# Refining a nanobody against RecX

The starting design is a nanobody that rests on a mostly helical surface of the regulatory protein RecX from Alcanivoracaceae. Every structure and outcome described here is computed rather than measured.

Target sequence: MSEPLTEAELRQRAVALLARRDHSRRELVTKLQQRLGDQPALEAVLAWCEEHDFIDDRRFAGFFVRARIERGQGMLRIRQELQLKGVENDWIAEALENAEVDWFALAKDVRARRFRQYPQDQKEKAKQLRFLQSRGFNAEQSFAALDMQDAELD

Starting nanobody: EVQLLESGGGEVQPGGSLRLSCAASGFTIEGLVMSWYRQAPGKQREWVSVISYTGKIVYAESVKGRFTISRDNAKNTLYLQMSSLRAEDTAVYYCARRSFDPRLGDITSWGQGTLVTVKP

Residues are numbered sequentially along each chain, not by an antibody scheme. The nanobody's framework residue Trp47 lies against target Gln12, Val15 and Ala16. Its CDR2 loop covers target Val15, Ala19, Trp48 and His52 through Phe54. From CDR3, Arg98 reaches target Leu18 through Arg21, while Phe100 meets target Phe63. Each variant is built on the running best, initially this design, and compared with it.

## 1. Val58Tyr and Phe100Tyr

Together, Val58Tyr in CDR2 and Phe100Tyr in CDR3 are predicted to destabilize the complex severely. Val58 had nestled against target Val15 and Trp48, and Phe100 against target Phe63, but the variant cannot be placed reliably on RecX. Both changes add bulk and a hydroxyl at nonpolar contacts, and this variant cannot separate their effects. The starting design stays.

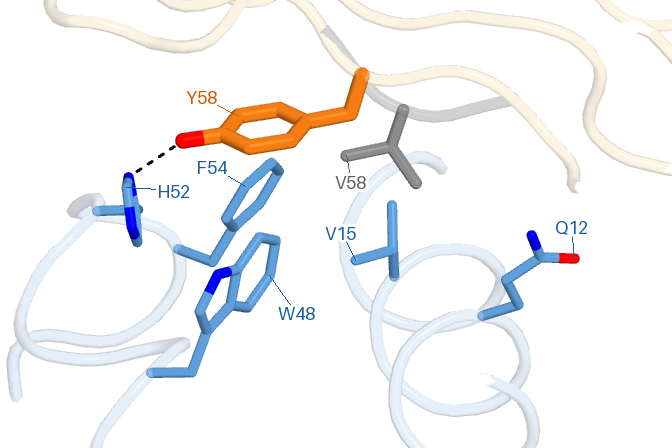
Val58Tyr beside target Gln12, Val15, Trp48, His52 and Phe54, with the old side chain gray, the new one orange and target residues blue. Each close-up shows one of several predicted models, with close polar atoms joined by dashes; the discussion ignores those that don't recur across predictions.

## 2. Arg103Ser

Arg103Ser in CDR3 is predicted to stabilize the complex and becomes the running best. The arginine only grazed target Ala67 and Glu70; serine lightly brushes target Ala67, Arg68 and Arg71. The benefit may come from removing a long, positive side chain near two target arginines.

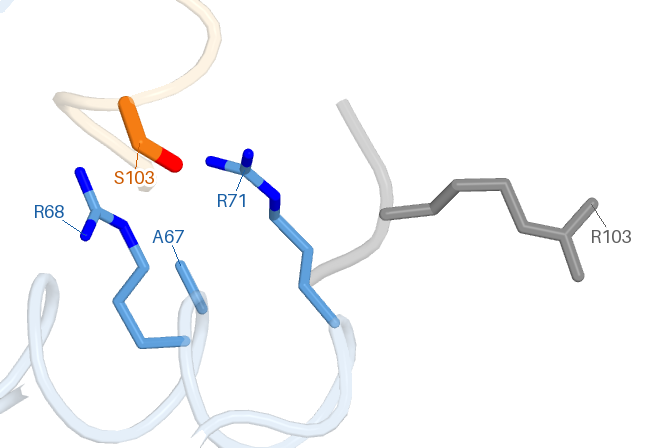
Arg103Ser near target Ala67, Arg68 and Arg71, with the earlier nanobody overlaid on the new pose.

## 3. Ser52Ile

Predicted stability is essentially unchanged by Ser52Ile in CDR2, so serine stays. Either residue rests against target Phe54, while nanobody Thr54 loses a hydrogen bond to target Asp53. Extra nonpolar bulk here brings no evident net gain.

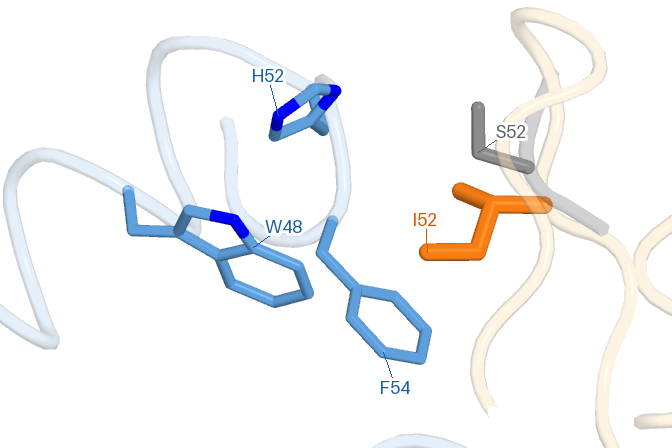
Ser52Ile with target Trp48, His52 and Phe54.

## 4. Pro102Val

Pro102Val in CDR3 is predicted to neither stabilize nor destabilize the complex and is set aside. Proline lies against target Phe60, Phe63 and Phe64; valine trades Phe63 for target Asp22. Nanobody Trp47 also gains a hydrogen bond to the backbone of target Gln12. The aromatic patch seems to accept another small nonpolar residue.

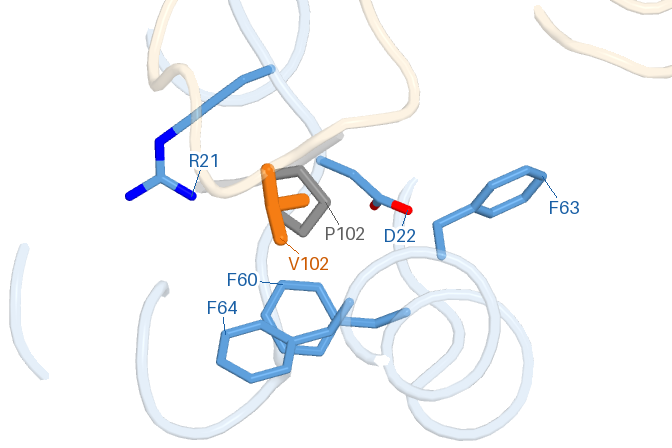
Pro102Val among target Arg21, Asp22, Phe60, Phe63 and Phe64.

## 5. Asp101Val

With Asp101Val in CDR3, predicted stability holds level, and the running best stands. Aspartate sits against target Ala67, whereas valine only skims target Arg21. Neither that packing nor the negative charge appears essential in this design.

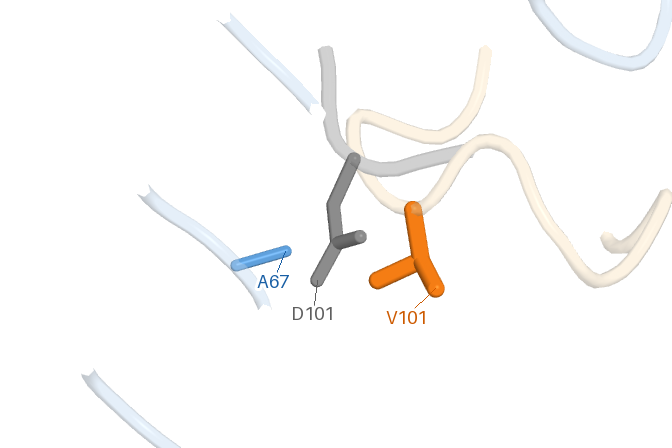
Asp101Val beside target Ala67.

## 6. Phe100Tyr

Phe100Tyr alone makes no appreciable difference to predicted stability and is not kept. Both rings contact target Phe63. Nanobody Val50 gains contact with target Val15, and nanobody Thr108 a hydrogen bond to the backbone of target Arg20, but nanobody Lys56 loses its salt bridge to target Asp53.

This points to Val58Tyr as the likely problem in variant 1, perhaps through crowding, although the two backgrounds differ at nanobody position 103.

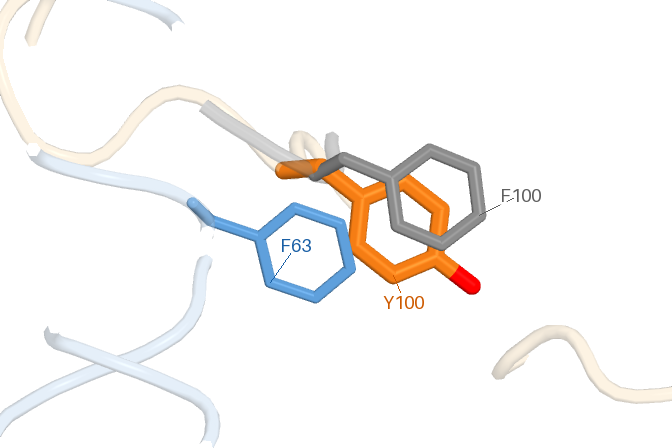
Phe100Tyr beside target Phe63.

## 7. Gly31Val

Gly31Val in CDR1 is predicted to destabilize the complex, so glycine remains. Neither residue touches RecX consistently. Elsewhere, nanobody Lys56 loses its bonds to target Glu51 and Asp53, although nanobody Asp101 gains a salt bridge to target Arg71. Branched valine may disturb a loop shape that glycine allows, but direct contacts offer no explanation.

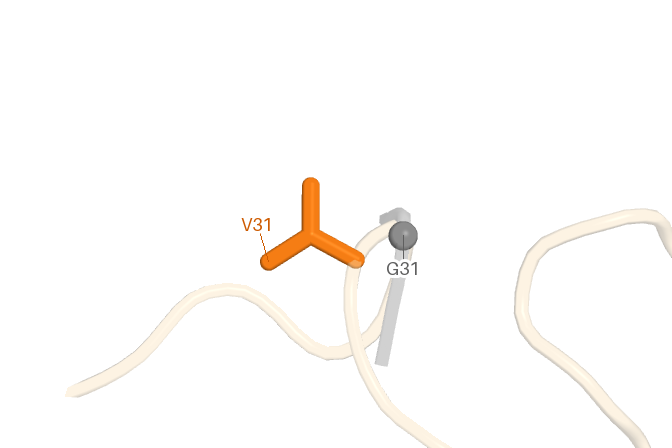
Gly31Val, with no target residue near enough to draw.

## 8. Lys56Thr

The complex is predicted to be about as stable with Lys56Thr in CDR2, and lysine stays. Lysine touches target His52, hydrogen-bonds to the backbone of target Glu51 and pairs with target Asp53. Threonine instead fits against target Trp48, His52 and Phe54, hydrogen-bonding to the histidine. Nanobody Val50 and Pro102 also pick up target Ala19 and Asp22, respectively. The new contacts plausibly offset the lost salt bridge.

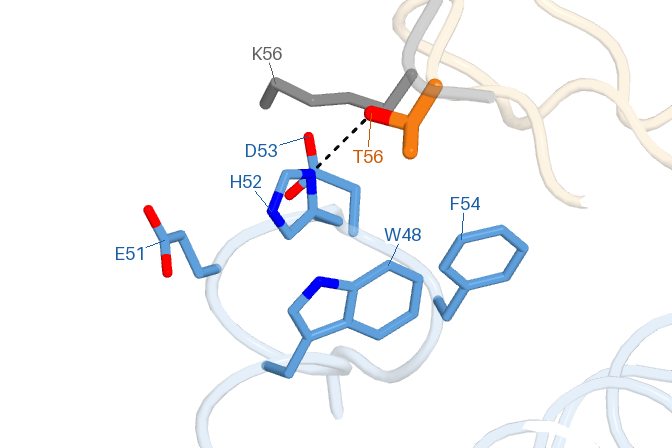
Lys56Thr with target Trp48, Glu51, His52, Asp53 and Phe54.

## 9. Arg98Glu

Arg98Glu, a charge reversal in CDR3, is predicted to destabilize the complex greatly and is dropped. Arginine stretches along target Ala19 through Asp22, hydrogen-bonding to the backbone of target Leu18 and forming a salt bridge with Asp22. The variant yields no trustworthy binding arrangement. Glutamate cannot donate that hydrogen bond and probably repels the aspartate, which apparently outweighs removing a positive charge near target Arg59.

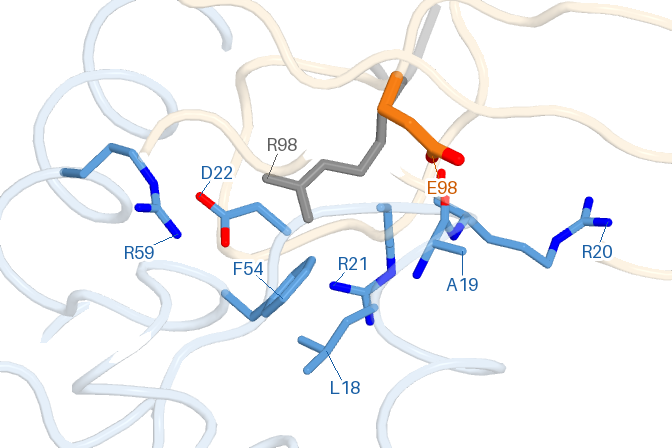
Arg98Glu overlaid on the earlier pose, with target Leu18 through Asp22, Phe54 and Arg59.

## 10. Pro102Met

Pro102Met leaves predicted stability much the same, and proline is retained. Like valine, methionine keeps target Phe60 and Phe64 while exchanging target Phe63 for Asp22. This position seems to tolerate nonpolar side chains of quite different shapes.

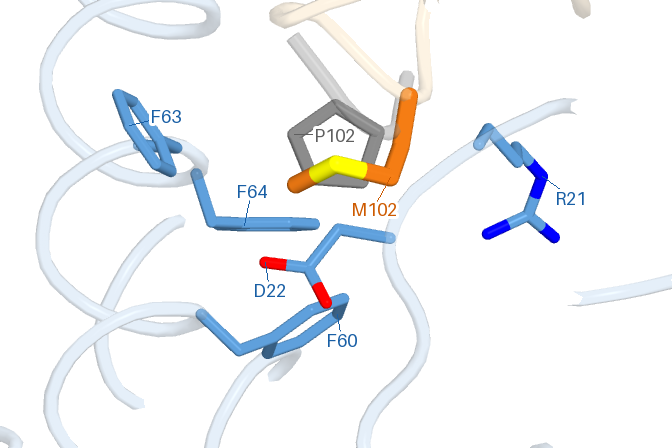
Pro102Met among target Arg21, Asp22, Phe60, Phe63 and Phe64.

## 11. Ser52Asn and Thr54Ser

The CDR2 pair Ser52Asn and Thr54Ser is predicted to stabilize the complex, and both join the running best. Asn52 keeps the contact with target Phe54 and adds a hydrogen bond to the backbone of target His52. Ser54 gives up threonine's hydrogen bond to target Asp53 and makes only glancing contact.

Nanobody Tyr37 and Val50 gain contacts with target Arg20 and Ala19, respectively, and nanobody Asp101 pairs with target Arg71. Nanobody Lys56 loses its bonds to target Glu51 and Asp53. Asparagine's new bond is an appealing explanation, but neither change is tested alone.

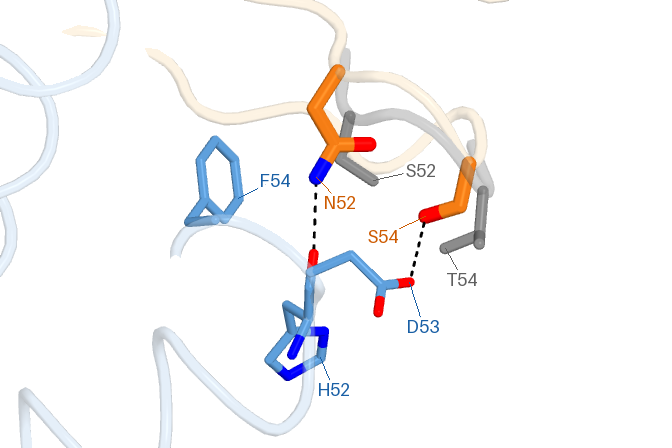
Ser52Asn and Thr54Ser beside target His52, Asp53 and Phe54.

## 12. Phe100Val

No clear shift in predicted stability follows Phe100Val, which is not adopted. Valine still reaches target Phe63, though nanobody Tyr37 loses touch with target Arg20. An aromatic ring therefore seems optional at position 100.

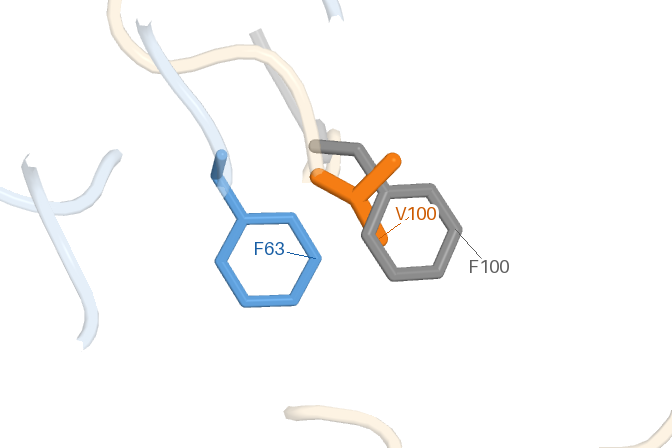
Phe100Val beside target Phe63.

## 13. Tyr59Leu

Tyr59Leu in CDR2 is predicted to stabilize the complex and is carried forward. Both residues hydrogen-bond to target Gln12 through their own backbone, so that contact does not explain the gain. Elsewhere, nanobody Tyr53 gains a hydrogen bond to target Arg59 and nanobody Asp106 meets target Arg20, while nanobody Ser103 loses a hydrogen bond to target Arg68. The effect may be indirect, through how the loops settle.

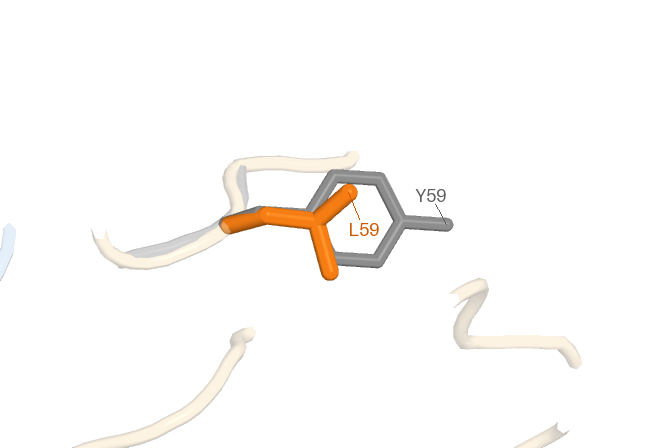
Tyr59Leu, with no target residue near enough to draw.

## 14. Asn52Gln and Arg98Tyr

Combining Asn52Gln with Arg98Tyr is predicted to destabilize the complex sharply, and the running best stands. Gln52 keeps the bond to the backbone of target His52 but moves from target Phe54 to Asp53. Tyr98 hydrogen-bonds to target Asp22, yet lacks arginine's bond to the backbone of target Leu18.

The whole nanobody shifts. Its Lys56 and Ser99 gain polar contacts, but its Trp47, Val50 and Tyr53 lose interactions with target Ala16, Ala19 and Arg59, respectively. The new bonds apparently cannot compensate for the altered fit, and either change could be responsible.

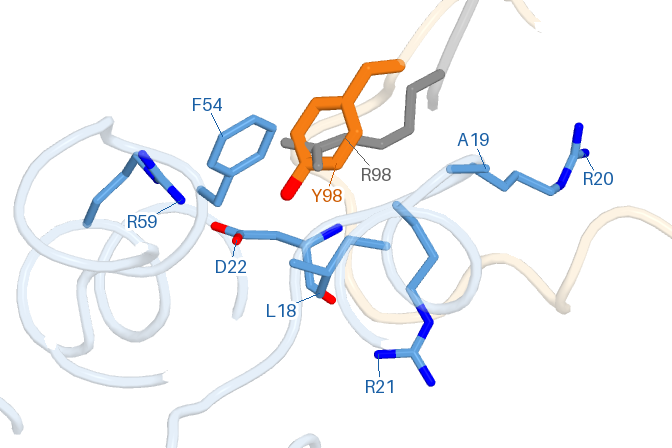
Arg98Tyr with target Leu18 through Asp22, Phe54 and Arg59.

## 15. Lys56Val and Ile107Glu

Lys56Val in CDR2 and Ile107Glu in CDR3 are jointly predicted to destabilize the complex, so neither is kept. Val56 retains target His52 and Phe54 but loses Trp48. Ile107 had leaned on target Arg20, whereas glutamate finds no lasting partner. Nanobody Asp106 also loses its packing and salt bridge with that arginine, and nanobody Pro102 its backbone hydrogen bond to target Arg21, although nanobody Leu104 now touches target Arg71. Disruption around target Arg20 is a plausible cause, but neither change is isolated.

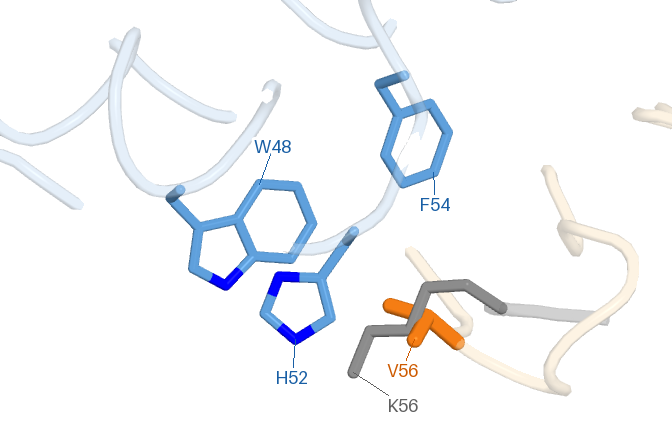
Lys56Val beside target Trp48, His52 and Phe54.

## The final design

The overall best is variant 13, carrying Ser52Asn, Thr54Ser, Tyr59Leu and Arg103Ser. Together these changes are predicted to stabilize the complex greatly relative to the start, and the interface is modelled with confidence.

Final nanobody: EVQLLESGGGEVQPGGSLRLSCAASGFTIEGLVMSWYRQAPGKQREWVSVINYSGKIVLAESVKGRFTISRDNAKNTLYLQMSSLRAEDTAVYYCARRSFDPSLGDITSWGQGTLVTVKP

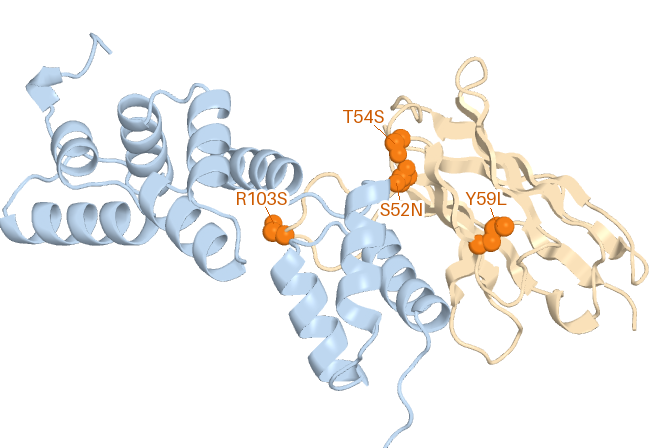
The final complex, with RecX pale blue, the nanobody pale orange and side chains that differ from the start as orange spheres.

## What RecX wants from a binder

The predictions favor nonpolar packing from nanobody Trp47, Val50 and Val58 across target Val15, Ala16, Ala19, Trp48 and Phe54. Alongside this, they favor Asn52 paired with Ser54 near target His52 and Asp53, and leucine at nanobody position 59. Nanobody Tyr53 supplies hydrogen bonds to target Asp53 and Arg59.

In CDR3, they favor Arg98, which reaches the backbone of target Leu18 and lies beside target Asp22. Nanobody Asp106 and Ile107 hold target Arg20, and small, neutral Ser103 is preferred to arginine near target Arg68 and Arg71. Nanobody positions 100 and 102 cover the target's phenylalanine patch and accept several largely nonpolar side chains.

The predictions argue against glutamate at nanobody position 98, valine in place of Gly31 and probably a bulky ring at position 58. They also disfavor Asn52Gln with Arg98Tyr and Lys56Val with Ile107Glu, each tested only as a pair.